Nanobody design against the R subunit of a type I restriction enzyme

The target was the R subunit of a type I restriction enzyme.

Target sequence: MQAEKELAVALQEKTPQAALTELFLELKTDQTPAVVERIVADIDAIVRVVRFPGWQQSNQGEREVQKNLRKALLKYKLHKDQLLFDRAYGYIKEYY

Starting nanobody: EVQLVESGGGLVQPGGSLTLSCAASGSTFIFDAMAWYRQAPGKKRELVAGIYNSLPPDYMDSVKGRFTISRDNAKNSVYLQMNSLRAEDTAVYYCTAVRIDDDSVDVLEYWGQGTLVTVSS

Modelled complex:
């Protein structure tokens, strides 16, 4: 029982892209899965360009990631959804 | 203070053309996006056309092929060329602009006062 729960949790811990995909599907019911995959791919690409080791502990690092997350969301007119932004940024801080 | 001022609205017959202009003042930066919205009496406001940095313009389906959005960053302005106008295009048209603040990362959204377009025989 405990081992099965721990395995289920481990199987639910996915790549950063998979985690973001599940988040977007949960929060944006009016987006198709194909559009969600494009949004996540854009976010992944931009975060990997602007991040550096230790960026989570740097005001400059955090601002650059946050700004680029907003710009990626703007492309899809999702830039004003604060809940989405906060949740996506929390995932990015954890996995990238 | 950023202000958006629309112009170019008026009365036109079906099939006619108008060019809407919107000039931004009080800004020292290039907006991340600019767009035109419209609102007819008793209806919800709807996005007509948007222009974004590094992306092709986006249009609502009913205006594709008839309307063209463009911008002039040197003049901090956005334009909407409206051709083949129809009665259903009658509305107040609003200019909008979006900036993502460099420091706070907040979304700053600006709206003009609107310009009336009437398409009537």
């Amino acid at each position: 029982m405990q081992a099965e729960k721990e395995l289920a949790v481990a199987l639910q811990e996915k790549t950063p892209q998979a985690a973001l995909t599940e988040l977007f599907l949960e929060l944006k019911t009016d987006q198709t899965p194909a559009v969600v995959e494009r949004i996540v791919a854009d976010i992944d690409a931009i975060v990997r360009v602007v991040r550096f080791p230790g960026w989570q502990q740097s005001n400059q690092g955090e601002r650059e990631v946050q700004k680029n997350l907003r710009k990626a969301l703007l492309k899809y007119k999702l830039h004003k959804d604060q809940l989405l932004f906060d949740r996506a940024y929390g995932y990015i801080k954890e996995y990238y | 203070e950023v202000q958006l001022v629309e112009s170019g609205g008026g009365l036109v017959q079906p099939g006619g053309s108008l060019t809407l202009s919107c000039a931004a003042s009080g800004s020292t930066f290039i907006f991340d996006a600019m767009a035109w919205y419209r609102q007819a009496p008793g209806k919800k406001r709807e996005l007509v056309a948007g222009i974004y940095n590094s992306l092709p313009p986006d249009y609502m389906d009913s205006v594709k092929g008839r309307f063209t959005i463009s911008r002039d960053n040197a003049k901090n302005s956005v334009y909407l060329q409206m051709n083949s106008l129809r009665a259903e295009d009658t509305a107040v048209y609003y200019c909008t602009a979006v900036r993502i603040d460099d420091d706070s990362v907040d979304v700053l959204e600006y709206w003009g006062q609107g310009t009336l377009v009437t398409v009537s025989s």

All structures and binding outcomes described here were predicted by computation, and none was measured.

1. Swapping D102Y, D103K and E109D into the nanobody's CDR3 loop lowered predicted affinity. In the starting design, D102 had formed a salt bridge with target K67 and E109 with target K80, while D103 had grazed target R63. The variant had no reliable modelled pose, but removing negative charge beside these basic residues was a plausible cost. The starting design remained the baseline.

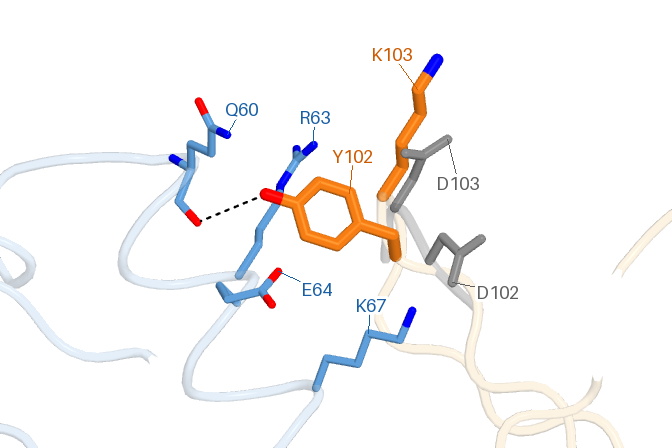
D102Y and D103K near target Q60, R63, E64 and K67, with old side chains in gray, new ones in orange and target residues in blue. Here and below, any dashes link polar atoms that lie close in one sampled model; the discussion ignores those that don't recur across predictions.

2. Y52I, I100L and V105Y together were predicted to weaken binding. Binder Y52 had rested on target L74, I100 on target K67, R70 and K71, and V105 on target Q66, K67 and R70. Lysine and arginine have long hydrocarbon stems that nonpolar side chains can lie against. The new shapes may have fitted those stems poorly, although the variant could not be placed with confidence.

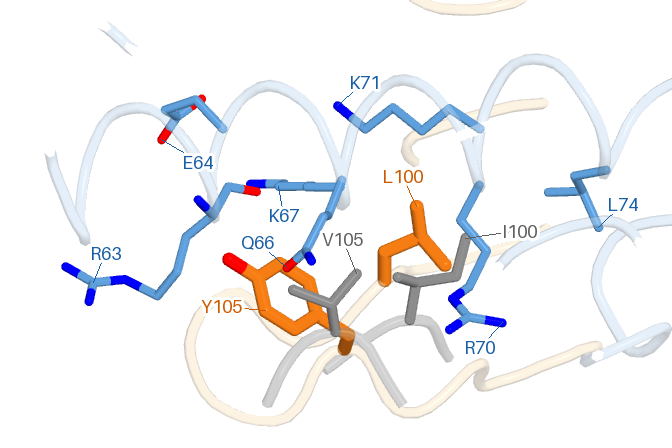
V105Y and I100L beside target Q66, K67, R70 and K71.

3. With D32M, V98L, V107D and E109Y, predicted binding was reduced. Binder D32 and V98 had made only glancing contacts, but V107 had sat against target R70, H79 and K80, and E109 had paired with that same lysine. No dependable pose emerged. Putting a charge at a packing position while removing a salt bridge could explain the decline.

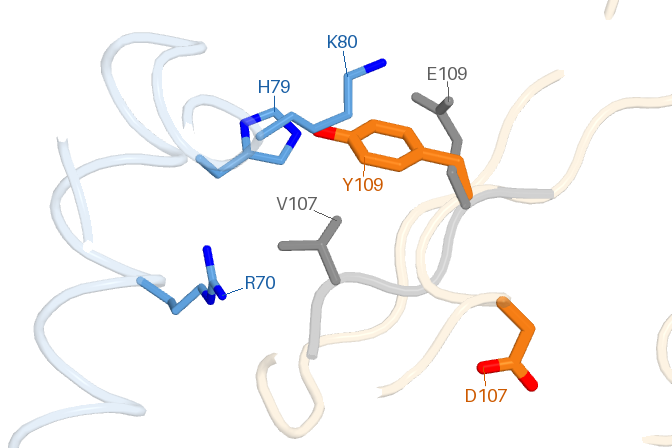
V107D and E109Y laid onto the earlier design's pose, near target R70, H79 and K80.

4. Y52D, L55V and V105I left predicted binding about the same, and the baseline was kept. Binder D52 merely brushed target K75 where the tyrosine had leaned on L74, and V55 still met K75. Binder I105 preserved the backbone hydrogen bond to target R70 and reached F85, while V107 lost its packing against target H79. Gains and losses may have cancelled.

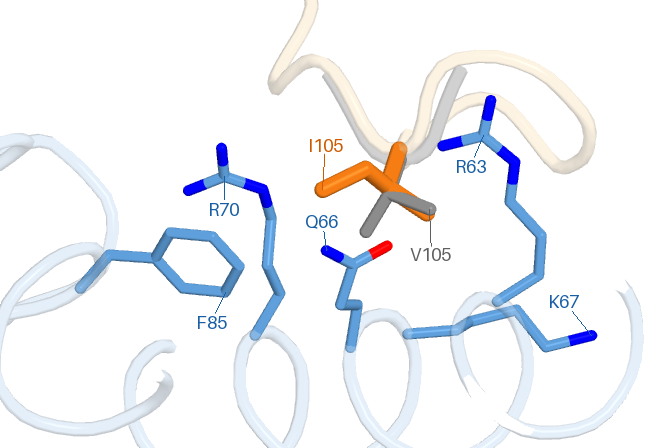
V105I among target R63, Q66, K67, R70 and F85.

5. Predicted affinity was lower after V98S, I100D, V105K and V107T. These swaps made a nonpolar face of CDR3 polar or charged, including the positions that had covered target K67 and R70. The new contacts were too uncertain to read, but the result suggested that this patch needed hydrocarbon packing despite its positive charge.

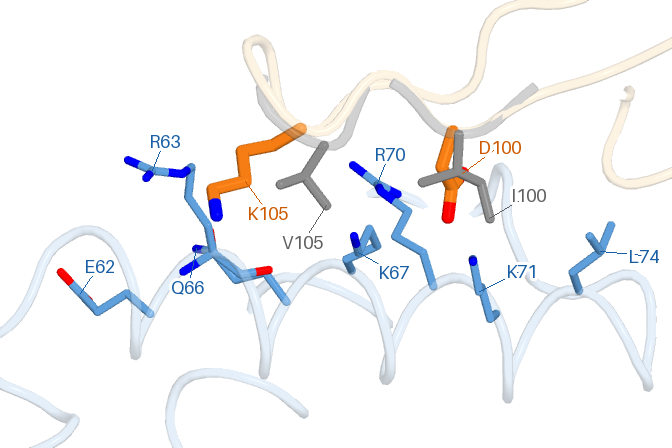
I100D and V105K overlaid on the earlier pose, with target Q66, K67, R70 and K71.

6. The combination Y52F, L55M, V98M and V105G was predicted to diminish binding. Three of the swaps retained sizeable hydrophobic groups, whereas glycine removed the side chain that had lain against target Q66, K67 and R70. That loss, perhaps with a looser loop, was a reasonable suspect, but there was no trustworthy pose to check it against.

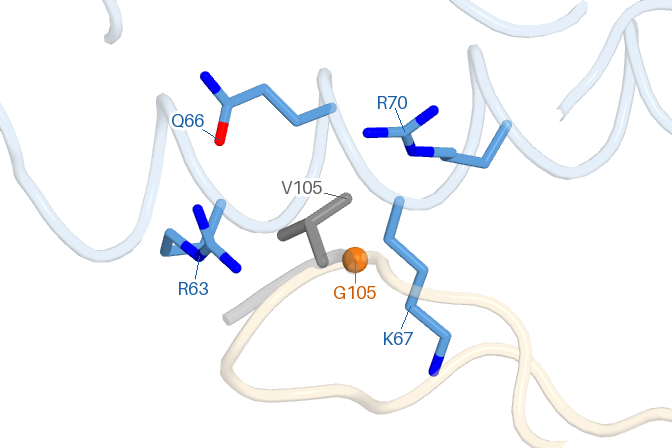
V105G next to target R63, Q66, K67 and R70.

7. N53G, P56S and V105L were predicted to boost binding greatly, and all three entered the baseline. In CDR2, where neither old residue had made steady contact, G53 now grazed target K71 and S56 hydrogen-bonded to target K75, including through the backbone. Neighbouring L55 gained packing against target D42 and I46, possibly because adding glycine and removing proline let the loop settle differently. Binder L105 reached target F85, a good nonpolar partner for leucine, while giving up the contacts with R70. Elsewhere, binder D32 gained a salt bridge to target K67, A33 lost its packing on target L74, and E109 lost its bridge to target K80. No single swap could be credited.

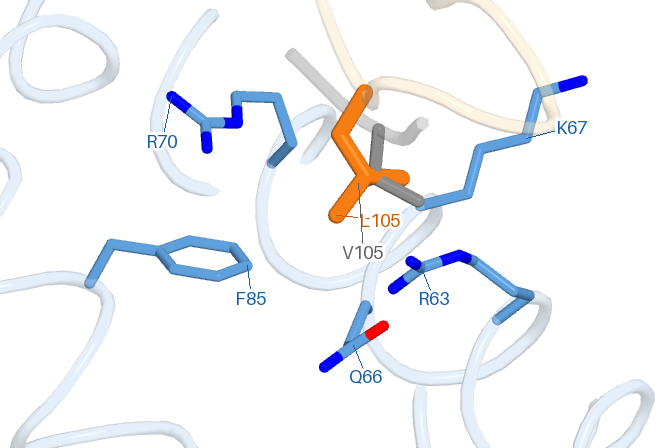
V105L with target R63, Q66, K67, R70 and F85.

8. D32Y, A33K, D58F and V98Y gave much lower predicted affinity than the new baseline. Binder D32 had formed salt bridges with target K67 and K71, A33 and V98 had lain by target L74, and D58 had skimmed target K75. Every replacement was larger and the acidic groups were gone, so crowding and lost charge pairing were both possible, though the binding geometry was unresolved.

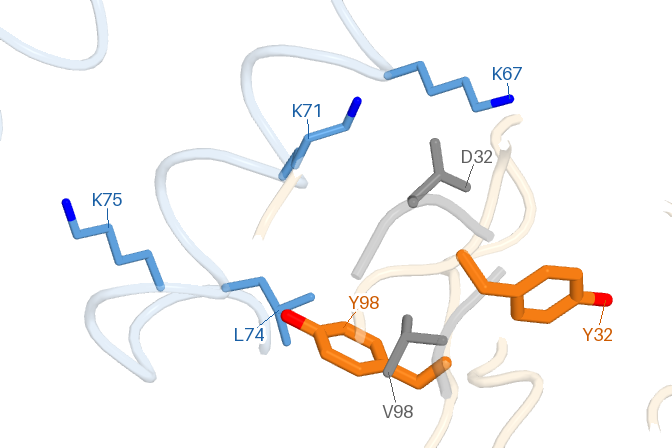
V98Y and D32Y placed on the earlier pose, near target K67, K71, L74 and K75.

9. The pair D32I and L55Y was predicted to weaken binding sharply. Isoleucine could not replace the salt bridges from binder D32 to target K67 and K71. Binder L55 had nestled against target D42, I46 and A72, where a broad tyrosine ring may not have fitted. The variant yielded no credible pose, and the two effects could not be separated.

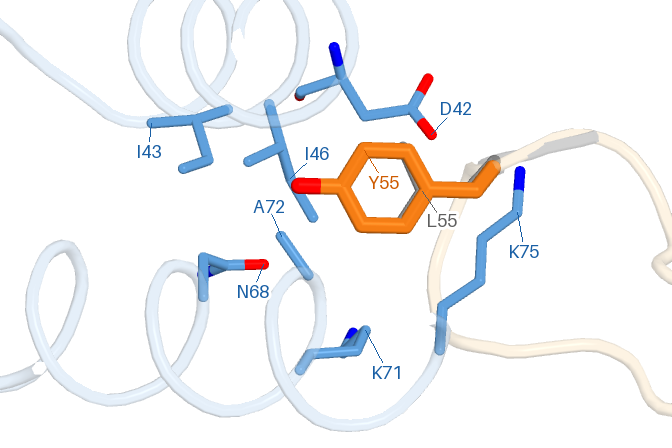
L55Y superimposed on the earlier pose, among target D42, I46, K71, A72 and K75.

10. With S54G and V98A, predicted binding was improved, and both swaps were carried forward. Binder position 54 had no steady contact before or after, and A98 touched target L74 more lightly than valine had. The gains lay elsewhere: backbone hydrogen bonds linked binder G53 to target K71 and binder D102 to target R63, and V107 reached target L74. Smaller residues may have let the loops seat better, even though binder D32 lost its salt bridges and its packing on target K71.

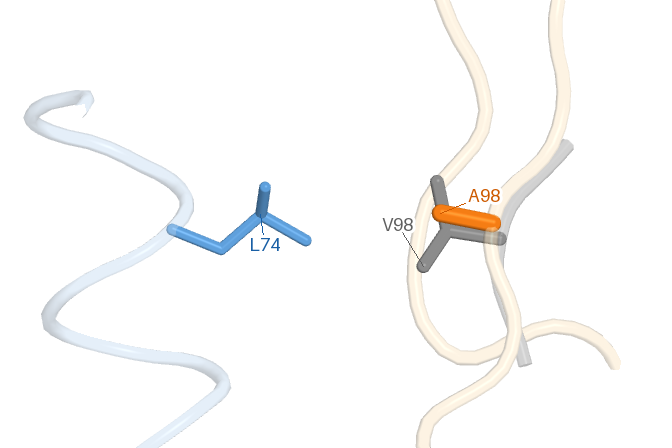
V98A beside target L74.

11. Predicted binding was greatly reduced by D32G, G53N, D102F and D103S. Binder D32 and D103 had been marginal contacts, but G53 had made a backbone hydrogen bond to target K71, and D102 had engaged target R63 and K67. Phenylalanine could not keep the salt bridge to K67, and restoring asparagine may have disfavored the shape of CDR2. Without a reliable pose, these explanations stayed tentative.

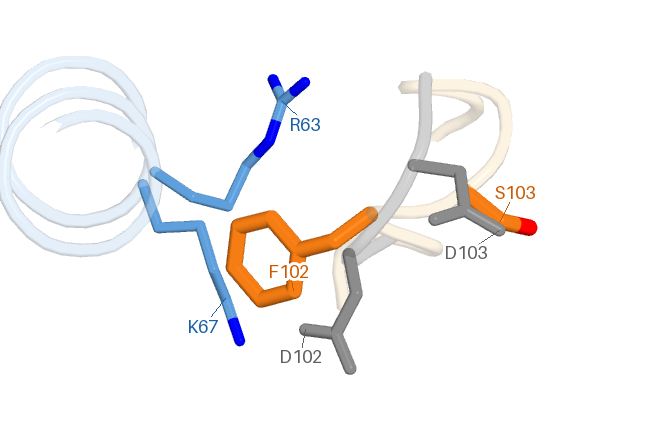
D102F and D103S mapped onto the earlier pose, by target R63 and K67.

12. This step introduced D103W and V107Q, and predicted affinity was far lower. Binder V107 had covered target R70, L74 and H79, a job for which polar glutamine seemed less suited. D103 had only grazed target R63, but tryptophan added bulk and removed a negative charge near it. Either swap could have been responsible, and the modelled placement was too doubtful to decide.

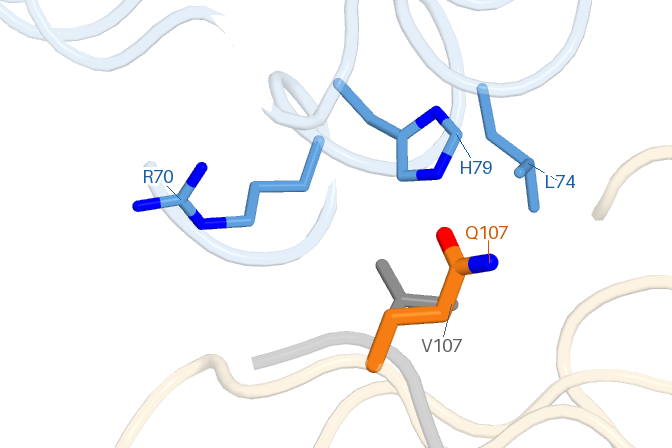
V107Q facing target R70, L74 and H79.

13. F31P, A33G, R99Y and L108T were predicted to strengthen binding, and this variant became the baseline. None of the new residues touched the target steadily, and of the old ones only A33 had brushed target L74. Elsewhere, binder Y52 gained a hydrogen bond to target K77, and A98 settled against target L74. Direct contacts at the swapped positions did not explain the gain, which may have come from altered loop shape.

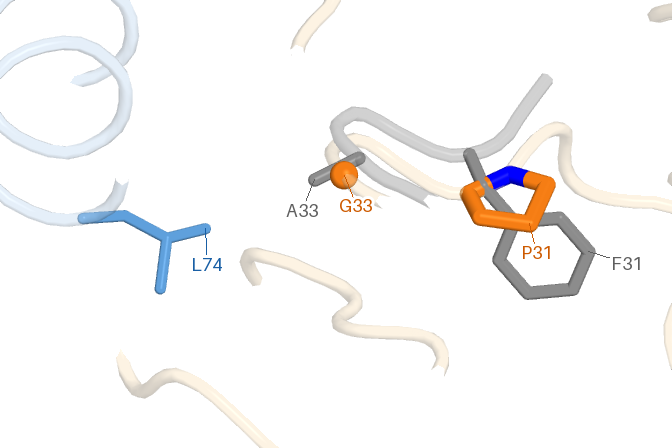
A33G and F31P shown with target L74.

14. After S56T and D58E, predicted binding was essentially unchanged, and neither swap was kept. Binder T56 retained the backbone hydrogen bond to target K75 but lost serine's additional hydrogen bonding, while E58 lay against K75 as aspartate had. These conservative swaps apparently preserved enough of the arrangement around that lysine.

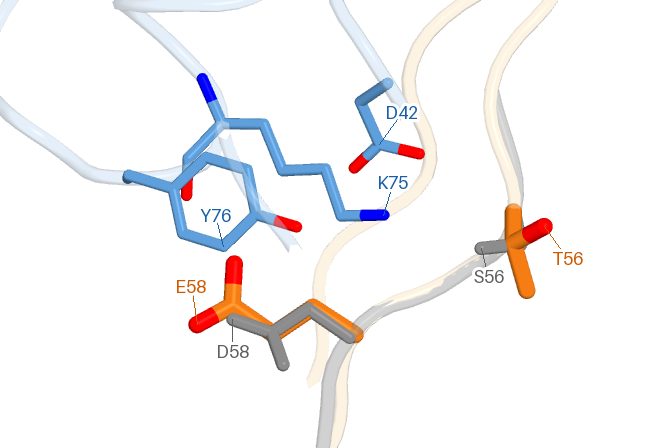
S56T and D58E near target D42, K75 and Y76.

15. Y52F, L55I and L105Y were predicted to diminish binding severely. Phenylalanine lacked the hydroxyl with which binder Y52 had probably bonded to target K77. Binder L55 had fitted among target D42, I46, K71, A72 and K75, and isoleucine branched differently. Binder L105 had lain against target R63, Q66, K67 and F85, with the backbone bond to R70 restored, and tyrosine may have been too large there. No convincing pose was found, as with the tyrosine at 105 in step 2.

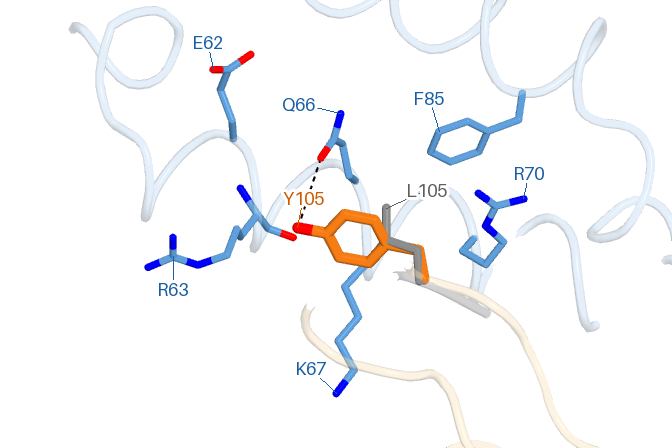
L105Y among target R63, Q66, K67, R70 and F85.

16. Swapping in G54P, D58E, A98G and S104T made predicted affinity much lower. Binder P54 reached target I46, but G53 lost its backbone hydrogen bond to target K71 and L55 its packing there, suggesting that proline distorted CDR2. Binder G98 no longer met target L74, E58 only skimmed target K75, and framework Y37 lost a hydrogen bond to target K77. Position 104 still made no steady contact. Renewed packing and a salt bridge between binder D32 and target K71 did not compensate.

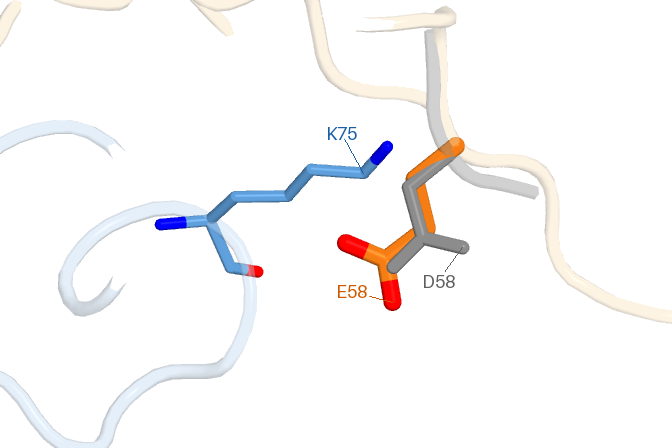
D58E next to target K75.

17. P57Q, I100E and D102E brought a large reduction in predicted binding. Binder P57 had hardly met target K75, whereas I100 had lain across target K67, R70 and K71, and D102 had paired with K67. Glutamate at 100 might look complementary to those basic residues, but it probably sacrificed packing on their stems, as aspartate may have in step 5. The variant's own contacts could not be established.

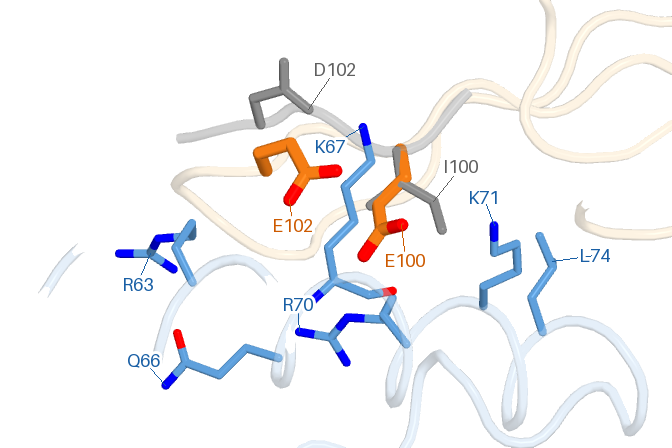
I100E and D102E set on the earlier pose, with target R63, K67, R70 and K71.

18. With S56T, D58E and S104T, predicted affinity stayed about level, and the baseline stood. Binder T56 kept serine's hydrogen bonding to target K75, E58 added a salt bridge to target R38 without evident benefit, and T104 made no steady contact. Because D58E and S104T were tolerated here, G54P, A98G or both became the likelier cause of the loss in step 16.

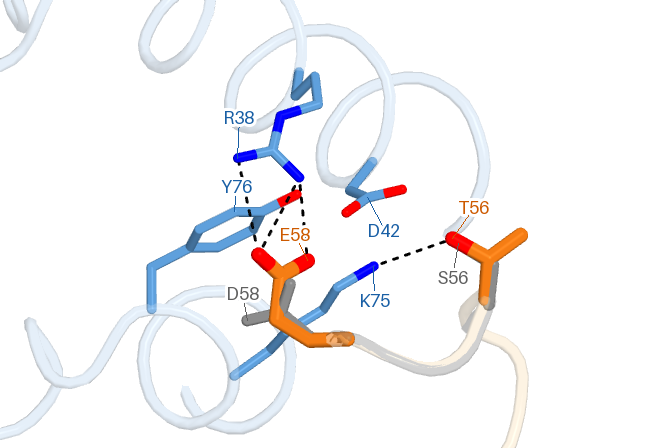
S56T and D58E with target R38, D42, K75 and Y76.

19. Y52L, G53H, S56T and D102S were predicted to weaken binding greatly. Binder L52 rested on target K71, L74 and K75 but made no hydrogen bond to K77, and S102 gave up the salt bridge to target K67. H53 and T56 kept their backbone bonds to the target, though T56 lost serine's other bonding to K75. Binder L55 also withdrew from target K71 and A72, and L105 from target R63. Since S56T had been tolerated before, the other swaps were the stronger suspects.

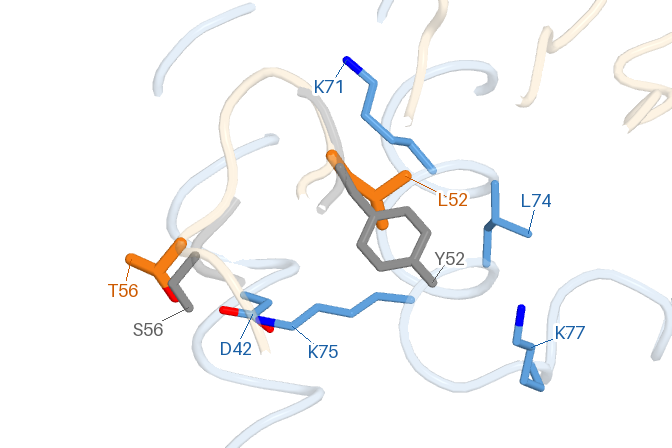
Y52L and S56T near target K71, L74, K75 and K77.

The best design overall came from step 13 and carried F31P, A33G, N53G, S54G, P56S, V98A, R99Y, V105L and L108T. Its predicted affinity was far higher than that of the start, and its interface was modelled with moderate confidence.

Final nanobody: EVQLVESGGGLVQPGGSLTLSCAASGSTFIPDGMAWYRQAPGKKRELVAGIYGGLSPDYMDSVKGRFTISRDNAKNSVYLQMNSLRAEDTAVYYCTAAYIDDDSLDVTEYWGQGTLVTVSS

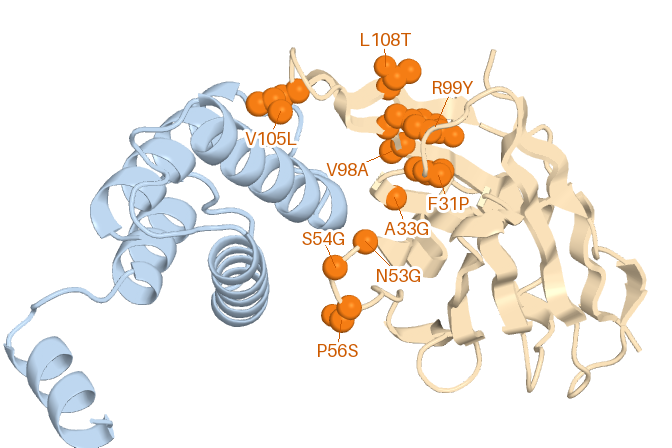
The whole final complex, with the target in pale blue, the binder in pale orange and side chains that differ from the start as orange spheres.

Against this target, the predictions favored nonpolar packing on a helical surface rich in lysine and arginine. In CDR3, that meant medium-sized aliphatic side chains: I100 on target K67, R70 and K71, L105 reaching target F85, and V107 over target R70, L74 and H79. In CDR2, L55 played the same part around target I46 and A72. Polar contacts completed the fit, with acidic D102 paired to target K67, serine or threonine at 56 bonded to target K75, and Y37 and Y52 bonded to target K77. The favored designs also had glycines at binder positions 53 and 54 and alanine at 98, which probably helped the loops approach target K71 and L74.

The predictions disfavored variants with charged or polar residues at binder positions 100, 105 or 107, tyrosine at 55, 98 or 105, no acid at 102, or proline at 54 together with glycine at 98. Because the swaps always came in groups, each of these preferences remained an inference from combined changes.